# Editing a minibinder against FabZ

The target was 3-hydroxyacyl-[acyl-carrier-protein] dehydratase FabZ from Gammaproteobacteria.

Target sequence: MSLIQDNPFGAHQILQLLPHKYPFVFIDQVRSLDLDNKTILCEKLVSLSEPSLQGHFPGDPIFPGVLIIEALAQASGILTGCLEHGIHGDVEDFDSLLSTFQKAKLYLVESNVRNHRKVVPGCVLLLKAKVSRQKENVYRFEVEAQVDFETAARGFIMLALDR

Starting binder: SELYENILSYVRQVLGAEVAREMREVYEEAYRAGEPAAMRLLRELRDALGETRDSVELQRRRVREVLARARRRLRQ

Predicted complex (target, then binder):
């Protein structure tokens, strides 16, 4: 049974699934979701009009490296919620999936991410996450962000699930 | 190379295992021909994927066109 899905969630679904609100939402689309391999691929469109560029920096807009880490955490959070729902039931009803996400309180326990390249407006940021370890309520993810298939940030993130 | 692995991973995850296998085969042929041929292929694949990101089906088609052109080029 394949759980790979092409473009499973667009902006509308993402706004319902994530607890975050504008302007602290950094996922524009989920491109691929693979529950068997426990991976997710998301996109973030980095616009010149981003609120996140305010003051960073006048005349030289650069998407902040700390927000790349937050984007990777949000991608990892979506993957976690989908894994928790898929393991315990069918994804036949979006309201049921949404209920799982509302009950699955996630928080960032640790991040160790190196920033390799600056990210500037006018690009698509690919956000990849894979579960590398799960112990009880803590998930560890290998994460990577890419621009034009070149690494912009890479490392690991740990999220804790509080139900 | 890192670029190769990143593109191959995307193609496998988004375009499917068959397209990924096709890409790997052409890349290996280009690699045997030398680094310039291999890097040219990777740049063409990157450009094709970027130009067609709105449609998985168009991406798949365009990637296959790039691979076909590269294979013809390598066999001249």
């Amino acid at each position: 049974m394949s759980l790979i899905q092409d473009n499973p969630f667009g902006a509308h679904q993402i706004l319902q699934l994530l607890p975050h609100k504008y302007p602290f939402v950094f996922i524009d689309q989920v491109r691929s979701l693979d529950l068997d391999n426990k991976t997710i691929l998301c996109e973030k469109l980095v616009s010149l009009s981003e609120p996140s560029l305010q003051g960073h920096f006048p005349g030289d807009p650069i998407f902040p490296g700390v927000l790349i880490i937050e984007a990777l955490a949000q991608a990892s959070g979506i993957l976690t919620g989908c894994l928790e729902h898929g393991i315990h039931g069918d994804v036949e009803d979006f309201d049921s999936l949404l209920s799982t996400f509302q009950k699955a309180k996630l928080y960032l326990v640790e991040s160790n991410v190196r920033n390799h390249r600056k990210v500037v407006p006018g690009c698509v940021l690919l956000l990849k996450a894979k579960v590398s370890r799960q112990k009880e309520n803590v998930y560890r993810f290998e994460v990577e962000a890419q621009v034009d298939f070149e690494t912009a940030a890479r490392g690991f993130i740990m999220l804790a699930l509080d139900r | 190379s890192e670029l190769y692995e990143n593109i191959l991973s995307y193609v496998r995850q988004v375009l499917g295992a068959e397209v990924a296998r096709e890409m790997r085969e052409v890349y290996e042929e280009a690699y045997r021909a030398g680094e310039p041929a291999a890097m040219r292929l990777l740049r063409e694949l990157r450009d094709a994927l970027g130009e067609t990101r709105d449609s998985v089906e168009l991406q798949r088609r365009r990637v296959r066109e790039v691979l076909a052109r590269a294979r013809r080029r390598l066999r001249q």

All structures and binding effects here were computed, so experiments might tell a different story.

## 1. Asn6 to Leu, Gln13 to Asp

In the binder's first helix, Asn6 hydrogen-bonded to target Gln146 and the Phe149 backbone, while Gln13 made a backbone hydrogen bond with target Ser32. Predicted affinity decreased, leaving the starting design as the incumbent. Leu6 still packed on Gln146 and Phe149, but its side chain could not hydrogen-bond, a likely cost. Asp13 formed a salt bridge with target Lys128.

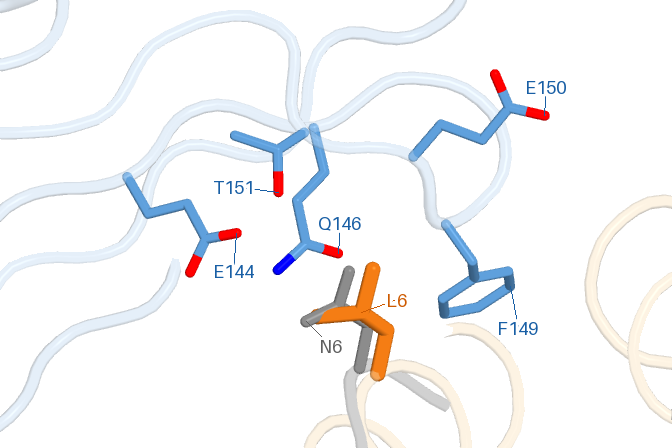
Asn6 to Leu near target Gln146 and Phe149, with the old side chain gray, the new one orange and target residues blue. Throughout, dashed lines are the polar contacts of just the one model drawn; the text counts only contacts that most of the models share.

## 2. Glu2 to Met, Leu49 to Lys, Gln59 to Lys

Glu2 bonded with target Thr151 and Arg154, Leu49 in helix 3 lay against Phe149, and Gln59 in helix 4 grazed Arg31. These edits were expected to hurt binding and were dropped. Only Lys49 kept steady contact, with target Leu126 and Phe149, where its charge may have suited the nonpolar surface poorly.

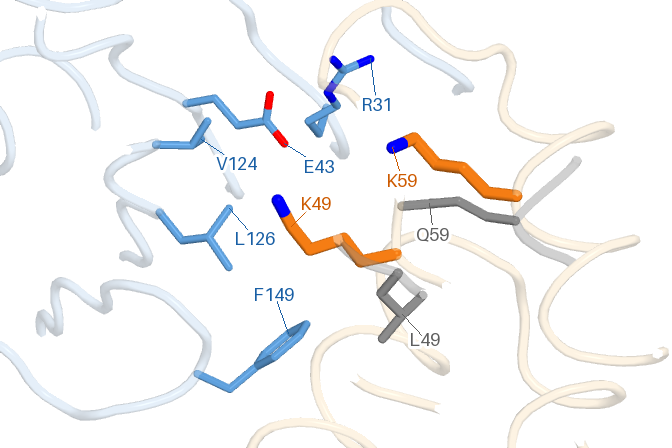
Leu49 to Lys and Gln59 to Lys, with target Arg31, Leu126 and Phe149.

## 3. Asn6 to Val, Arg46 to Tyr

Asn6 bonded with target Gln146 and Phe149. Arg46, in helix 3, packed on target Asp148 and Phe149 and paired with Glu150. The design was far inferior by the score and was discarded. No reliable binding mode emerged, perhaps because it had lost both Asn6's amide and a positive charge beside an acidic loop.

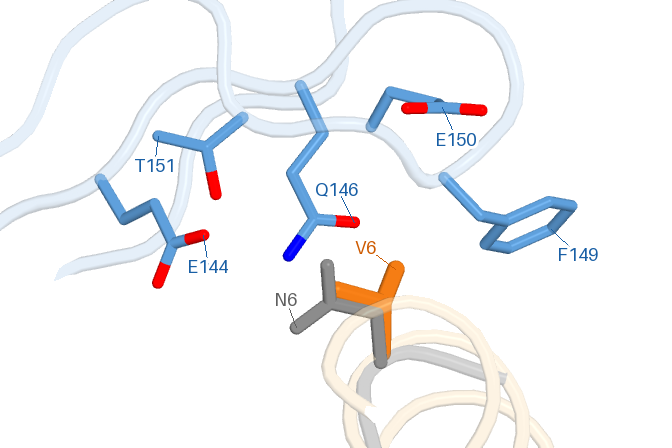
Asn6 to Val overlaid on the incumbent's pose, near target Gln146 and Phe149.

## 4. Tyr31 to Asp, Ala37 to Pro, Glu57 to Ala

These binder residues, in helices 2, 3 and 4, had no lasting contact with FabZ. The edits were predicted to be neutral and were not kept. The replacements also stayed off the interface, which probably explained their small effect.

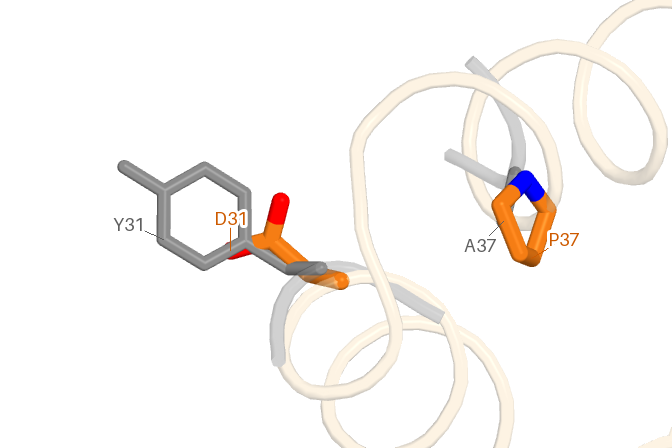
Tyr31 to Asp and Ala37 to Pro, with no target residue close enough to draw.

## 5. Ser9 to Glu, Val56 to Pro

Ser9 hydrogen-bonded to target Lys128, and Val56 in helix 4 brushed target Asp6, Asn7 and Arg31. Predicted affinity increased, making this the incumbent. Both new residues touched FabZ only lightly. Binder Arg60 gained a salt bridge with target Asp6, while binder Tyr10 lost its hydrogen bond to Arg31. Proline may have steadied the start of its helix, but the contacts offered no clear explanation.

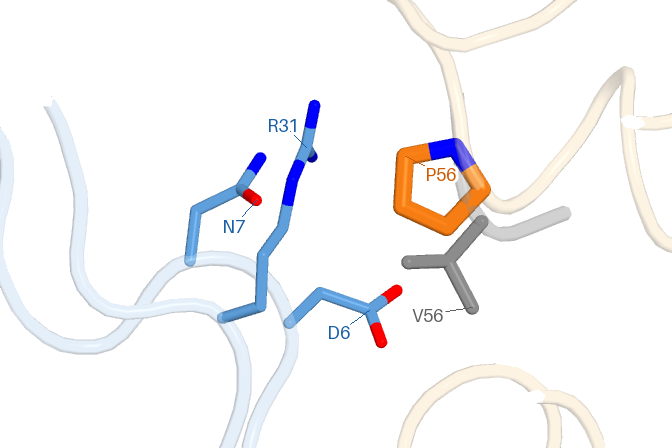
Val56 to Pro beside target Asp6, Asn7 and Arg31.

## 6. Glu9 to Lys, Tyr10 to Glu

Glu9 skimmed target Lys128, and Tyr10 rested on Leu41, Leu126 and Phe149. The pair was predicted to be strongly deleterious, so the incumbent stood. The complex could not be modelled with confidence. Plausibly, glutamate was a poor substitute for a ring on that hydrophobic patch, and Lys9 repelled target Lys128.

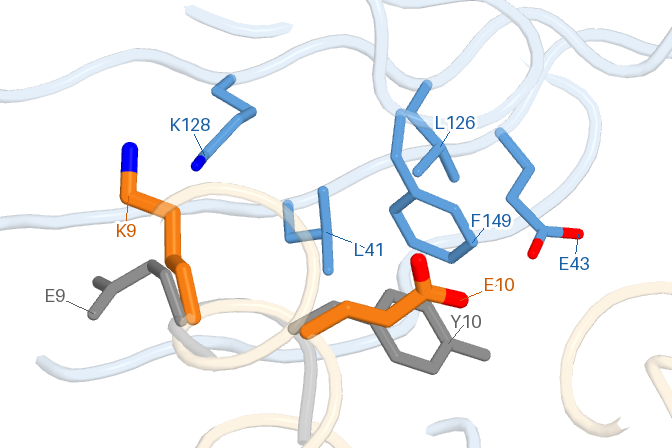
Tyr10 to Glu and Glu9 to Lys overlaid on the incumbent's pose, near target Leu41, Leu126, Lys128 and Phe149.

## 7. Gln13 to Met, Pro56 to Arg

Gln13 now only grazed target Ser32, Thr39, Leu41 and their neighbors, while Pro56 brushed Asp6, Asn7 and Arg31. The edits were predicted to improve binding, and both were carried forward. Met13 packed on target Ser32 and made a backbone hydrogen bond with it. Arg56 packed on target Asp6 and bonded to the Arg31 backbone, although binder Arg60 lost its salt bridge. Either closer fit could have accounted for the gain.

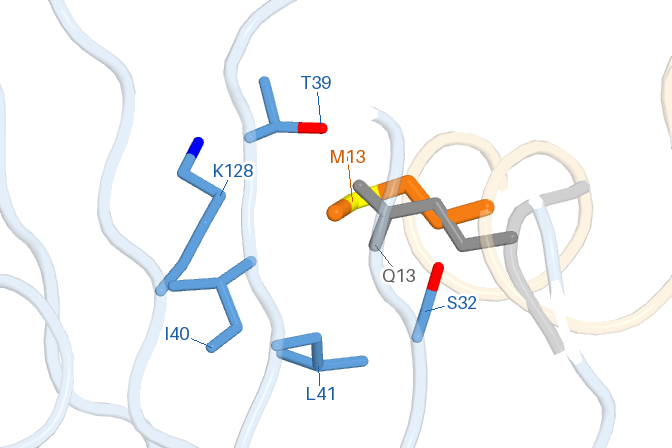
Gln13 to Met beside target Ser32, Thr39, Ile40 and Leu41.

## 8. Leu3 to Glu, Ile7 to Leu, Arg53 to His

Leu3 and Ile7 both packed on target Phe149. Arg53, in a loop, paired with target Glu43, lay on Val124 and made a backbone hydrogen bond with Arg31, despite their like charges. Predicted affinity fell sharply, and nothing was kept. Leu7 still reached Phe149, but Glu3 did not, and His53 made only glancing contacts. The lost packing and salt bridge probably outweighed new bonds from binder Asp54 and Gln59 to target Arg31.

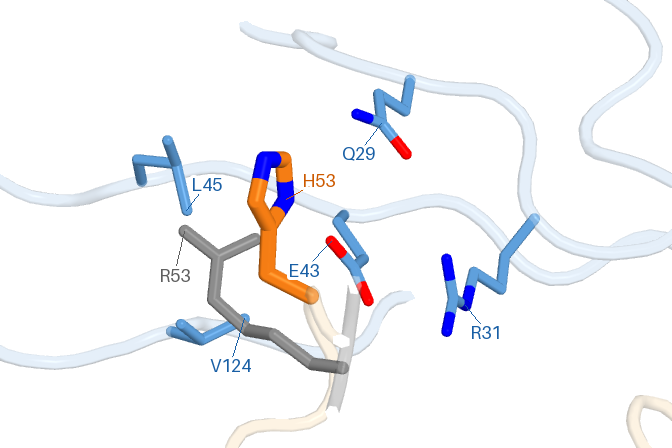
Arg53 to His near target Arg31, Glu43 and Val124.

## 9. Glu2 to Ser, Val14 to Gln, Arg56 to Pro

Glu2 hydrogen-bonded to target Thr151, Val14 in helix 1 packed on Arg31, and Arg56 engaged Asp6 and Arg31. This combination was expected to help and became the incumbent. Ser2 and Pro56 made little or no contact. Gln14 kept the packing and added a backbone hydrogen bond with target Gln5 and a hydrogen bond to Asn7. That made it the likeliest contributor, though it was not tested alone.

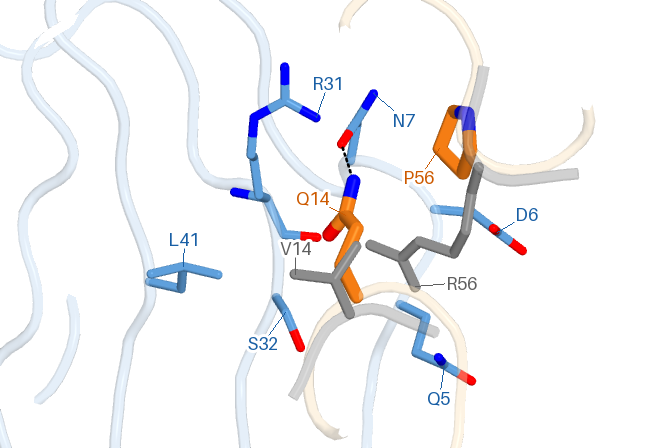
Val14 to Gln and Arg56 to Pro, with target Gln5, Asp6, Asn7 and Arg31.

## 10. Ser1 to Ala, Arg46 to Leu, Leu49 to Met

Ser1 lightly touched target Glu144, Thr151 and Arg154. Arg46 lay against target Asp148 and Phe149, and Leu49 against Phe149. The edits were predicted to impair binding severely and were rejected. With no dependable pose to inspect, one suspect was again the loss of positive charge beside the acidic loop.

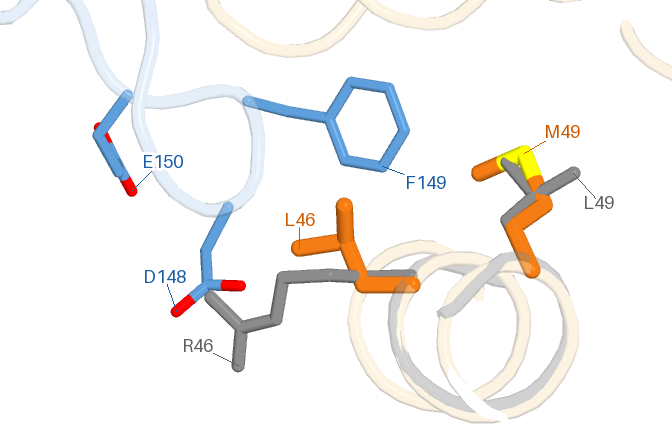
Arg46 to Leu and Leu49 to Met overlaid on the incumbent's pose, by target Asp148, Phe149 and Glu150.

## 11. Gln14 to Gly, Arg53 to Met

Gln14 contacted target Gln5, Asn7 and Arg31, while Arg53 contacted Arg31, Glu43 and Val124. By the score this design was much inferior, and the incumbent remained. Its placement on FabZ was uncertain. Glycine may have loosened helix 1 as well as removing side-chain contacts, and methionine could not form the salt bridge to target Glu43.

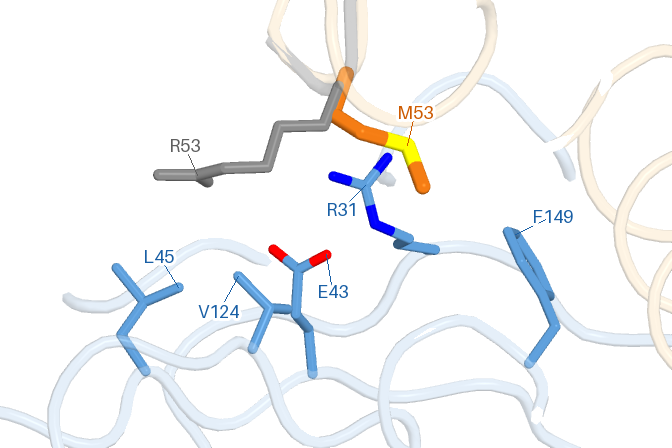
Arg53 to Met overlaid on the incumbent's pose, near target Arg31, Glu43 and Val124.

## 12. Gln14 to Asp, Arg46 to Asn

Gln14 reached target Gln5, Asn7 and Arg31, and Arg46 sat on Asp148 and Phe149. A large drop in predicted affinity ruled the pair out. No trustworthy pose was found. Both replacements were shorter and may have fallen short of their partners.

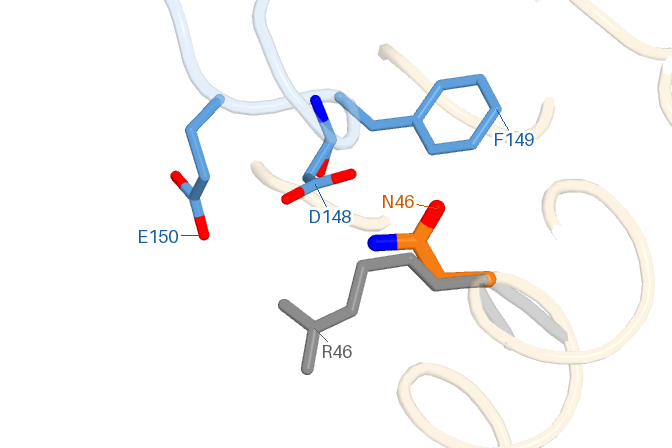
Arg46 to Asn overlaid on the incumbent's pose, by target Asp148, Phe149 and Glu150.

## 13. Leu3 to Ser, Gln59 to Asn

Leu3 packed on target Phe149, and Gln59 just reached Arg31. These edits were expected to hurt considerably and were set aside. Ser3 hydrogen-bonded to target Glu150 instead, and Asn59 had no steady partner. Binder Tyr10 and Gln14 also lost bonds to target Arg31 and Gln5, respectively. As with Glu3, a polar side chain seemed a poor replacement for hydrophobic cover on Phe149.

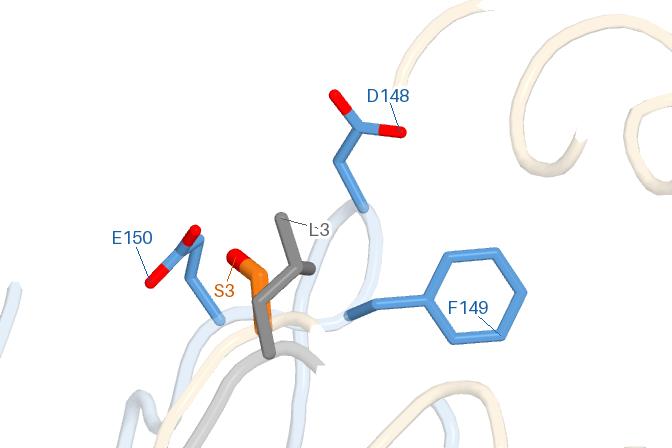
Leu3 to Ser beside target Asp148, Phe149 and Glu150.

## 14. Ser1 to Gln, Leu15 to Ser, Arg53 to Met

Ser1 grazed target Glu144, Thr151 and Arg154, Leu15 grazed Gln5, and Arg53 held the salt bridge to Glu43. The set was predicted to be highly deleterious and was not adopted. No convincing complex emerged. Removing Arg53 was a recurring suspect, although Ser15 might also have weakened the binder's fold.

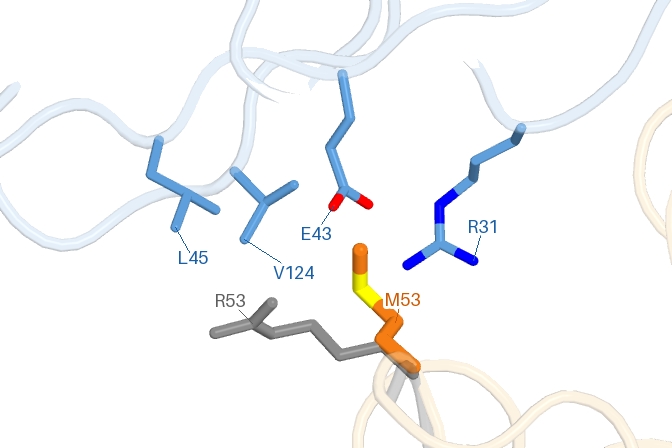
Arg53 to Met overlaid on the incumbent's pose, with target Arg31, Glu43, Leu45 and Val124.

## 15. Met13 to Arg, Arg60 to Glu

Met13 by now packed across target Ser32, Leu33, Thr39, Ile40 and Leu41, while Arg60 skimmed Gln5 and Asp6. Predicted affinity decreased steeply, so the incumbent stayed. Arg13 hydrogen-bonded to target Ser32 and Thr39 but packed only on Ser32, and binder Arg12 lost its salt bridge to target Asp34. Glu60 had no stable contact. Together with Asp13, this suggested that position 13 preferred an uncharged side chain.

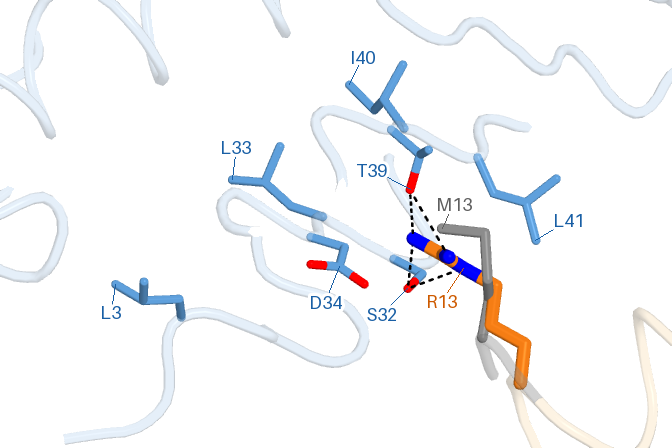
Met13 to Arg among target Ser32, Leu33, Asp34, Thr39, Ile40 and Leu41.

## 16. Gln14 to Asn, Gln59 to Glu

Gln14 bonded with target Gln5 and Asn7 and packed on Arg31, which Gln59 only brushed. The edits were predicted to impair binding and were not kept. Asn14 bonded to target Ser32 instead, probably being too short for the earlier contacts. Glu59 gained a salt bridge with target Arg31, but binder Arg53 lost its backbone bond there.

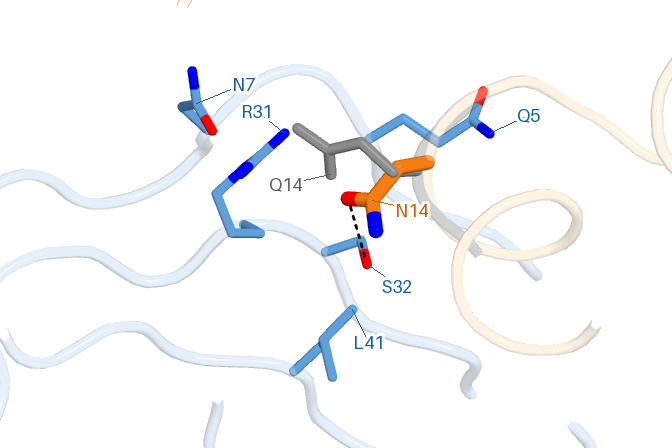
Gln14 to Asn near target Gln5, Asn7, Arg31 and Ser32.

## What the predictions favored

Design 9 was the best overall, far superior to the start by the score, with a confidently modelled interface. Its net edits were Glu2 to Ser, Ser9 to Glu, Gln13 to Met, Val14 to Gln and Val56 to Pro.

Final binder: SSLYENILEYVRMQLGAEVAREMREVYEEAYRAGEPAAMRLLRELRDALGETRDSPELQRRRVREVLARARRRLRQ

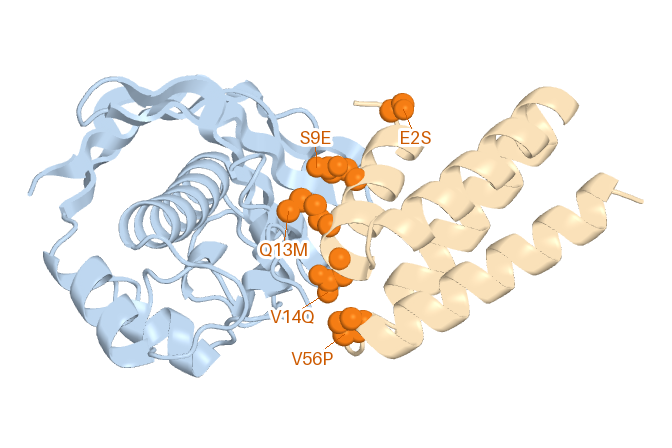
The final complex, with the target pale blue, the binder pale orange and side chains that differ from the start as orange spheres.

Every design combined edits, so preferences at single positions remained inferences. The predictions favored surrounding target Phe149 with hydrophobic side chains, supplied by binder Leu3, Ile7, Tyr10 and Leu49, with the Tyr10 ring also covering target Leu41 and Leu126. Flexible, nonpolar Met13 suited the strands around target Ser32 and Ile40.

Polar contacts appeared to depend on reach. The binder's short Asn6 amide fitted target Gln146 and the Phe149 backbone, while the longer Gln14 reached Gln5 and Asn7. Long, positive side chains sat beside target acids: Arg46 by Asp148, Arg53 with Glu43 and Arg12 with Asp34.

The predictions argued against polar residues at binder position 3, nonpolar ones at 6, charges at 10, 13 or 49, glycine or short polar residues at 14, and replacing Arg46 or Arg53. A new salt bridge was often not enough to offset lost packing or hydrogen bonds.